Interviewer: How does an antibody grip a site where acidic side chains sit right beside exposed hydrophobic ones? The target is a BL00235/CARNS1 N-terminal domain-containing protein from Bartonella, possibly just one domain of it.

Target sequence: MKKLALVCQRNAKLPFIFEAAKAANIELVMIYDIAENAPIQLPAAVTSTWQLPVFDHPDLALDVFAAGVKERNIGGVMTLCEEAIIWTALAAKKNQYSQY

Starting antibody Fv: VH: QVQLVQSGAEVKKPGASVKVSCKASGYTFTLDLIHWVRQAPGQGLEWMGRILNFSRYKKYAPRLQDRVTMTRDTSTSTVYMELSSLRSEDTAVYYCARADLSRSLDMDVWGQGTTVTVSS VL: DVVMTQSPLSLPVTLGQPASISCKSSQSLLSSNGNNLLNWFQQRPGQSPRRLIYKASNRASGVPDRFSGSGSGTDFTLKISRVEAEDVGVYYCMQSYTNSWTFGQGTRLEIK

In silico complex, binder last:
Amino acid sequence: MKKLALVCQRNAKLPFIFEAAKAANIELVMIYDIAENAPIQLPAAVTSTWQLPVFDHPDLALDVFAAGVKERNIGGVMTLCEEAIIWTALAAKKNQYSQY
Amino acid sequence: QVQLVQSGAEVKKPGASVKVSCKASGYTFTLDLIHWVRQAPGQGLEWMGRILNFSRYKKYAPRLQDRVTMTRDTSTSTVYMELSSLRSEDTAVYYCARADLSRSLDMDVWGQGTTVTVSS
Amino acid sequence: DVVMTQSPLSLPVTLGQPASISCKSSQSLLSSNGNNLLNWFQQRPGQSPRRLIYKASNRASGVPDRFSGSGSGTDFTLKISRVEAEDVGVYYCMQSYTNSWTFGQGTRLEIK
Repeated sequence: MKKLALVCQRNAKLPFIFEAAKAANIELVMIYDIAENAPIQLPAAVTSTWQLPVFDHPDLALDVFAAGVKERNIGGVMTLCEEAIIWTALAAKKNQYSQY
Repeated sequence: QVQLVQSGAEVKKPGASVKVSCKASGYTFTLDLIHWVRQAPGQGLEWMGRILNFSRYKKYAPRLQDRVTMTRDTSTSTVYMELSSLRSEDTAVYYCARADLSRSLDMDVWGQGTTVTVSS
Repeated sequence: DVVMTQSPLSLPVTLGQPASISCKSSQSLLSSNGNNLLNWFQQRPGQSPRRLIYKASNRASGVPDRFSGSGSGTDFTLKISRVEAEDVGVYYCMQSYTNSWTFGQGTRLEIK
């Protein structure tokens, strides 16, 4: 089954997303920026993490993301962080994911 | 201490190829890029492209993409830049440089340079 | 590609006097994190380039405090408060924000 990449951990509503993913049996990949601390206590729904320079080097991060989605079994990308909305939309478009 | 050591100077004829090596030491598995930058005599710096350690990711400068190939050998921590169909204007010093994806992504370590001379 | 334009291209300076080098980008280098992804490099005669400044204003390790960087968005400046003999060389700005990193043309600093 394809995993959902969740970009940026700077939103207080992330626990609600983790609960919804658990309830829907969806596996998550947490993408965090180089300016963020690495996640250390993740729920079981988050099966891996991936550090990408989303904010300082957005075009590079788009290319590295696209090069790694197949090996990481990623089938979608979303964010709750306003500052990551544009990057995440471009990442979804580049990989032909549904955009909402 | 991160070090980049490049292969020695080369003299080539027009139409040949050159393959320059860049061996990294003193660092572990990180999110970093190896860039290649060249400098013709008396000229400025020209970015040629980059390759990511531990991934298939590569990006070449558009002006060079038809002639440049970058590869890696992770077992020897070595990156290679090959430039084909050499012309006299390819005479330059070729540098490798590291940029750390997990930090500021600046070229903080440079190789010593490899002089490539293309002459008939 | 992002075009980086340096001025002046040649900068003769008297020892002990200040020097200032301008770098202009064809697009903003300001990231969502509030960082300006502009770097300054020094290349002494016969040597590899070395990093002086990253993120527009941060001095790299081992760089004397007479070097400072400033600016934001599209306009950036490197300053040397008192030029010393070992400062002779070529200075390059480089943007590291977009996918293809690009250098300015270089500014040759000479002692007159």

Designer: It has to cover the greasy surface without stranding charges away from water or partners. Initially, the heavy chain covers target P53, L60 and V64, while the light chain surrounds target D56. Numbering is sequential along each chain. All structures and outcomes here are computed, not measured.

Interviewer: In the first round, does light-chain N33R make the binder attach better?

Designer: Yes, it is predicted to attach better, and becomes the baseline. This CDR-L1 residue still rests against target F55, but trades hydrogen bonds to target D33 and D56 for a salt bridge with target E83. Arginine's reach and positive charge probably suit this acidic neighbourhood.

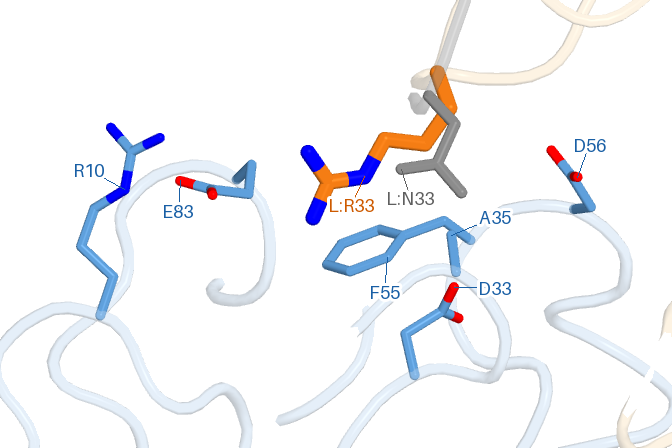
Light-chain N33R, old side chain gray and new orange, with target F55, D56 and E83 in blue. Only one of the repeated predictions is pictured each time, with dashes for its possible hydrogen bonds; some don't hold up in repeat predictions, and the text doesn't count them.

Interviewer: Could heavy-chain S104E + light-chain W101R weaken the interaction?

Designer: Yes, predicted binding falls sharply. Heavy-chain S104 only grazes target H57, and light-chain W101 has no stable target contact. The variant cannot be placed reliably, so contacts don't explain the loss.

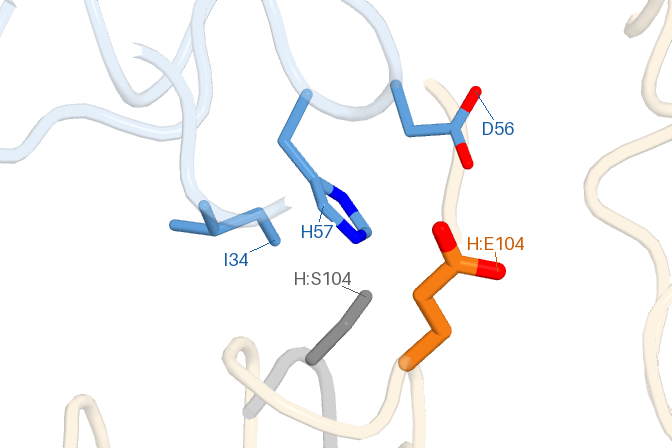
Heavy-chain S104E with target I34, D56 and H57.

Interviewer: Is heavy-chain S102K + light-chain Y97V predicted to bind more strongly?

Designer: No, more weakly. The lysine skims target I34 and Q51 just as serine does, while the valine loses tyrosine's faint contact with target D56 and H57. These small differences don't settle which mutation hurts.

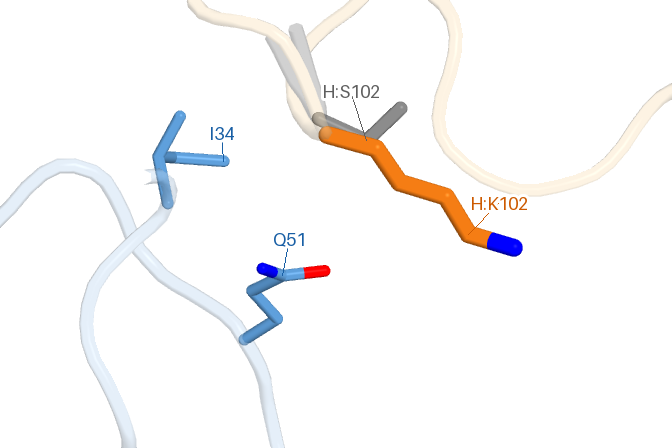
Heavy-chain S102K with target I34 and Q51.

Interviewer: Does the binder attach better after light-chain R33N + N99T?

Designer: No, it is modelled to attach less well. The reversion swaps the salt bridge to target E83 for a hydrogen bond to target D33. In CDR-L3, threonine hydrogen-bonds to target D59 instead of D63. Either exchange could be costly.

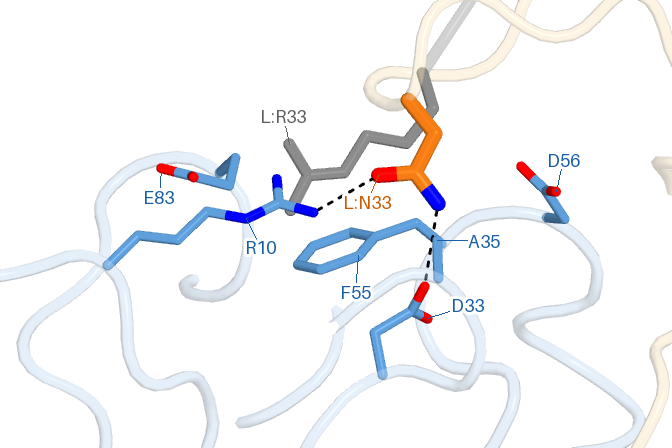
Light-chain R33N with target D33, F55 and E83.

Interviewer: Could heavy-chain Y57R + light-chain Y97T weaken binding?

Designer: Yes, a large loss is predicted, with no dependable bound structure. Heavy-chain Y57, in CDR-H2, lies across target L60, D63 and V64. Arginine may be a poor substitute on that largely hydrophobic helix face, though the light-chain tyrosine disappears too.

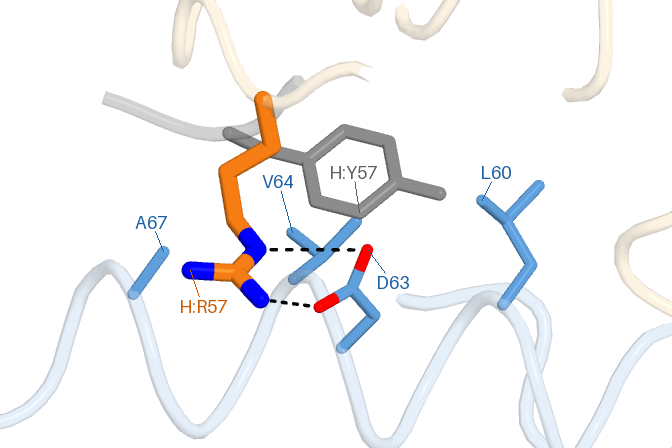
Heavy-chain Y57R with target L60, D63 and V64.

Interviewer: Is light-chain S31I + R33D expected to bind more strongly?

Designer: No, far more weakly, and its placement is uncertain. Isoleucine cannot supply serine's hydrogen bond to target D56. Aspartate puts a negative charge where arginine pairs with target E83, plausibly turning attraction into repulsion.

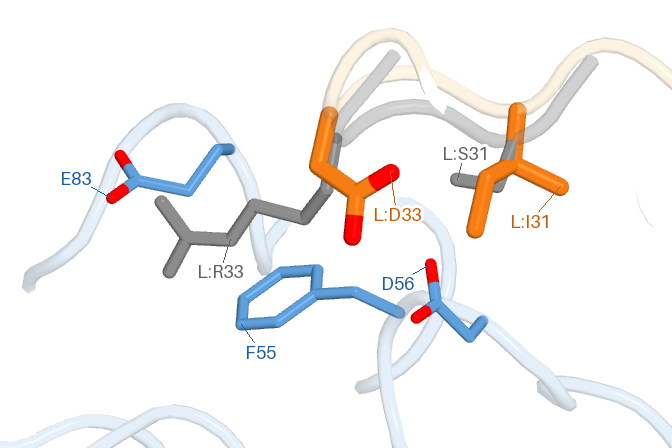
Light-chain S31I + R33D laid onto the baseline pose, with target F55, D56 and E83.

Interviewer: Does heavy-chain Y57W + D106Q improve attachment?

Designer: No, computed attachment is much poorer, with no trustworthy pose. Tryptophan may be too bulky for tyrosine's place on the target helix. Heavy-chain D106 makes no lasting target contact, but might help shape CDR-H3.

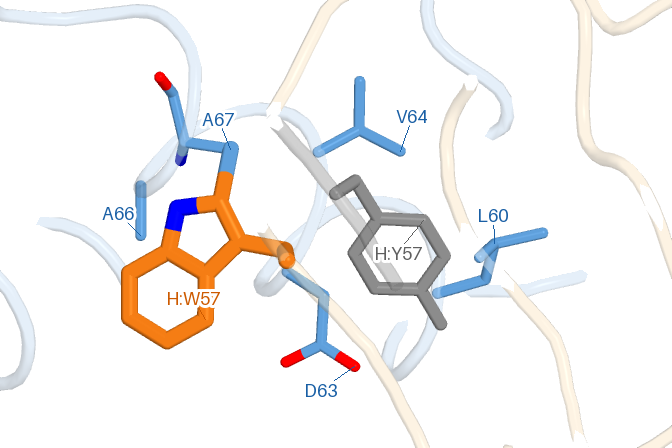
Heavy-chain Y57W with target L60, D63, V64 and A67.

Interviewer: Might heavy-chain L33Y + light-chain L37Y + light-chain N99S weaken the interaction?

Designer: Yes, severely, according to the prediction. In the baseline, the heavy-chain leucine touches target L60, the light-chain leucine meets target D56 and H57, and the asparagine hydrogen-bonds to target D63. The tyrosines may crowd the interface and serine may fall short, but no reliable structure shows this.

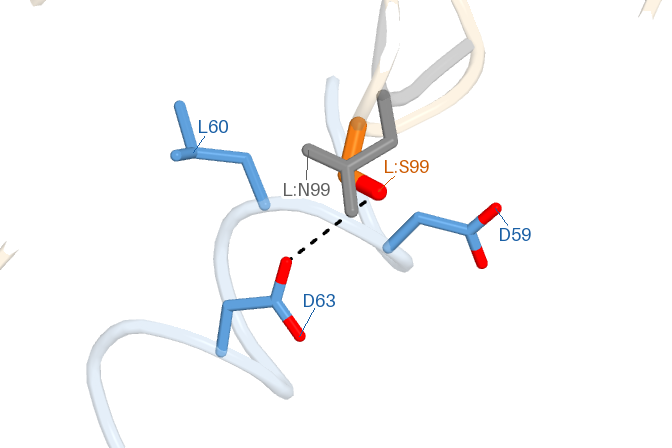
Light-chain N99S with target D59, L60 and D63.

Interviewer: Is light-chain K55A + W101R predicted to bind more tightly?

Designer: No, much more weakly, without a settled pose. Alanine removes a positive charge in CDR-L2 that sits just within reach of target D56. Both rounds containing light-chain W101R fare badly, suggesting a structural role for the tryptophan, although it never changes alone.

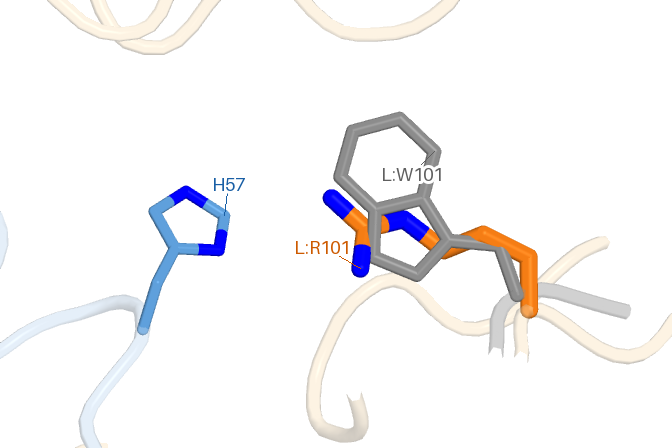
Light-chain W101R with target H57.

Interviewer: After heavy-chain L31N + light-chain S96N, does the binder attach better?

Designer: Yes, predicted attachment improves, and both join the baseline. Light-chain N96 keeps the backbone hydrogen bond to target H57 and now also packs against that residue. The heavy-chain mutation gives up only a marginal contact with target Q51. The added packing is a plausible cause, but either mutation could contribute.

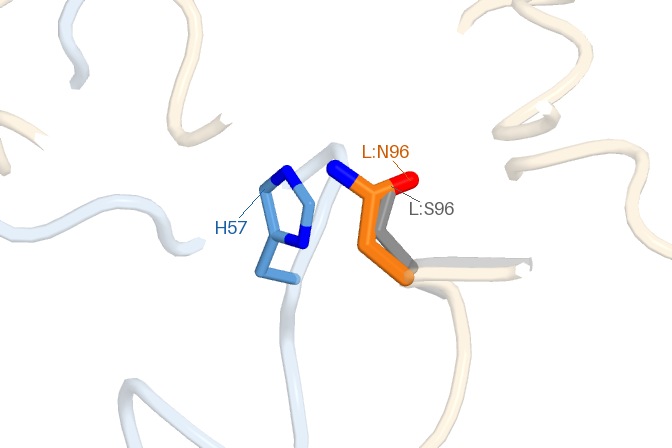
Light-chain S96N with target H57.

Interviewer: Could heavy-chain R50M + light-chain L37W + light-chain N96S loosen binding?

Designer: Yes, it is expected to. Methionine, like arginine, merely brushes target L60. Tryptophan adds a hydrogen bond to target D56, while serine loses the packing on target H57. Other contacts appear, including heavy-chain Y57 against target A67, but light-chain K55 loses a salt bridge to target D56, and heavy-chain L33 stops packing against target L60. The gains apparently don't repay the losses.

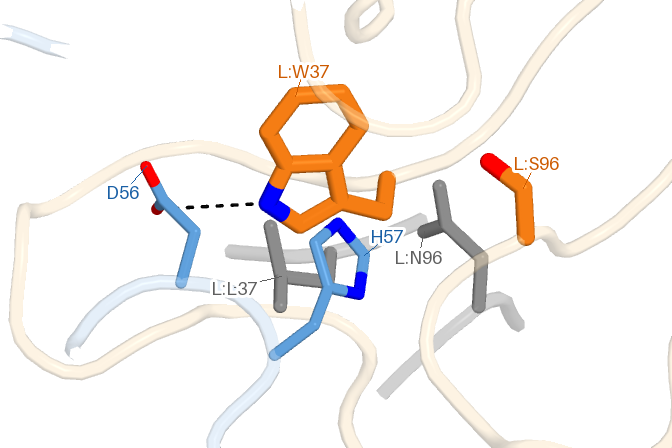
Light-chain L37W + N96S with target D56 and H57.

Interviewer: Is heavy-chain N53L + A99S predicted to bind more strongly?

Designer: Yes, it appears to, and this becomes the baseline. Neither position holds a steady target contact before or after, so the contacts offer no explanation. An effect on the shape of CDR-H2 or CDR-H3 is possible.

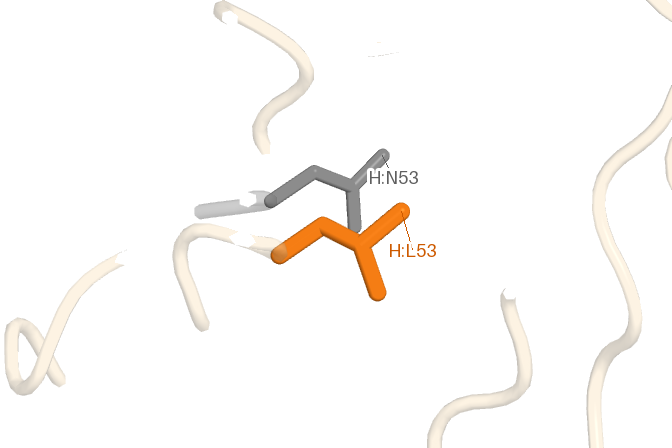
Heavy-chain N53L, with no target residue close enough to draw.

Interviewer: Does heavy-chain S102T + heavy-chain M107L + light-chain T98S attach better?

Designer: Yes, it is modelled to, and all three carry forward. Heavy-chain T102 packs against target Q51, which serine only skims, perhaps thanks to its extra methyl group. The other two positions have no steady contact. Light-chain R33 also loses a close approach to the like-charged target R10. No single mutation can take the credit.

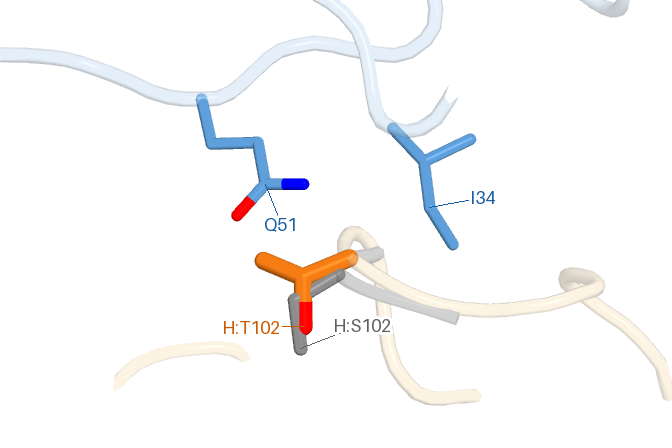
Heavy-chain S102T with target I34 and Q51.

Interviewer: Could heavy-chain L33W + light-chain N35Y weaken the interaction?

Designer: Yes, the predicted loss is large, and the bound arrangement is unclear. The leucine lightly touches target L60, while the asparagine hydrogen-bonds to target D56. Large rings may overfill these spaces and disrupt that bond.

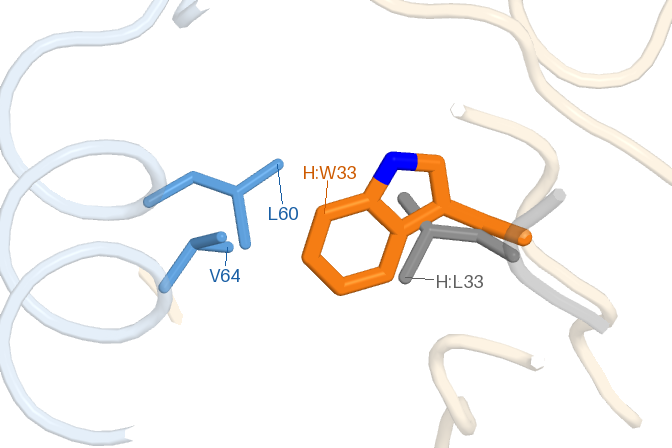
Heavy-chain L33W with target L60 and V64.

Interviewer: Is stronger binding predicted for heavy-chain L101F + light-chain S98T + light-chain N99S?

Designer: No, weaker. Phenylalanine keeps leucine's contact with target P53 and extends to L60 and V64, while the threonine just grazes target D59. However, light-chain S99 loses asparagine's packing on target D59 and its hydrogen bond to D63. That loss may outweigh the broader hydrophobic contact.

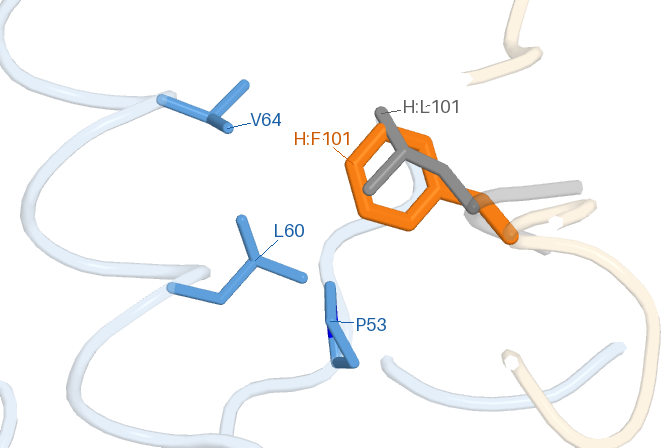
Heavy-chain L101F with target P53, L60 and V64.

Interviewer: Does light-chain N35H make the binder attach better?

Designer: No, predicted attachment is about as before, so the baseline keeps asparagine. Histidine preserves both the hydrogen bond and the packing with target D56, which probably explains the tolerance, although light-chain L37 loses its packing on target H57.

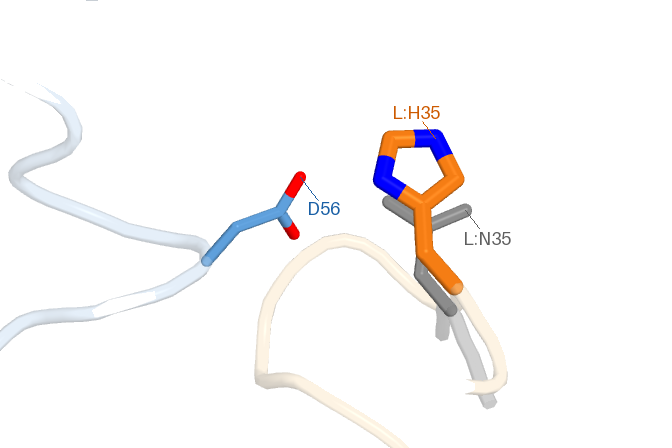
Light-chain N35H with target D56.

Interviewer: Could heavy-chain Y57V + light-chain S32D + light-chain N35S weaken binding?

Designer: Yes, computed binding drops steeply. Valine still meets target D63 and V64 but misses L60. Light-chain D32 loses serine's hydrogen bond to the backbone of target F55, and light-chain S35 scarcely reaches target D56. The bond from light-chain N99 to target D63 goes too, so the damage may be shared.

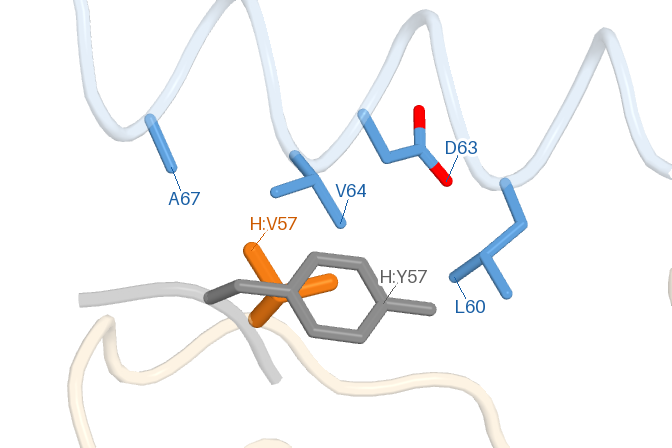
Heavy-chain Y57V with target L60, D63 and V64.

Interviewer: Which design comes out best overall?

Designer: The one carrying heavy-chain L31N + N53L + A99S + S102T + M107L and light-chain N33R + S96N + T98S. It is predicted to bind far better than the start, with a confidently modelled interface.

Its sequence: VH: QVQLVQSGAEVKKPGASVKVSCKASGYTFTNDLIHWVRQAPGQGLEWMGRILLFSRYKKYAPRLQDRVTMTRDTSTSTVYMELSSLRSEDTAVYYCARSDLTRSLDLDVWGQGTTVTVSS VL: DVVMTQSPLSLPVTLGQPASISCKSSQSLLSSRGNNLLNWFQQRPGQSPRRLIYKASNRASGVPDRFSGSGSGTDFTLKISRVEAEDVGVYYCMQNYSNSWTFGQGTRLEIK

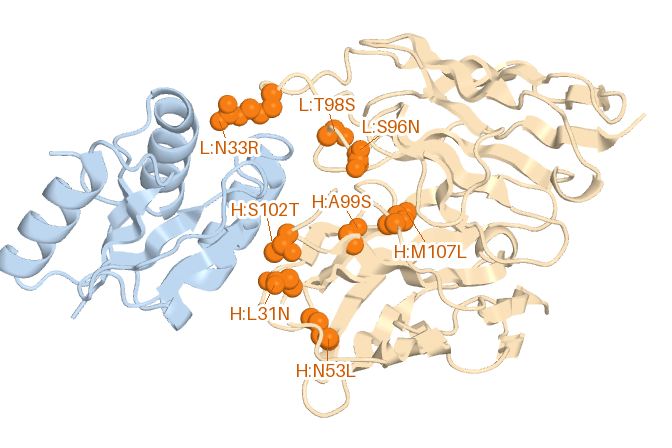
The final complex, target pale blue and binder pale orange, with side chains that differ from the start as orange spheres.

Interviewer: So what does this target want from a binder?

Designer: The predictions favor polar partners for its acids. Target D56 takes hydrogen bonds from light-chain S31 and N35, with histidine tolerated at the latter, and a salt bridge from light-chain K55. Target E83 pairs with the long, positive light-chain R33, the only improvement isolated by a single mutation. Light-chain S32, N96 and N99 hydrogen-bond to target F55, H57 and D63 respectively.

They also favor moderately sized hydrophobic cover: heavy-chain L52, Y57, L101 and L105 over target P53, L60 and V64, with heavy-chain T102 against target Q51.

They disfavor variants that put acids into CDR-L1, shorten its hydrogen-bond donors, swap interface leucines for large rings, or replace heavy-chain Y57, light-chain N99 or light-chain W101. Those warnings come from combined mutations, so each individual culprit remains an inference.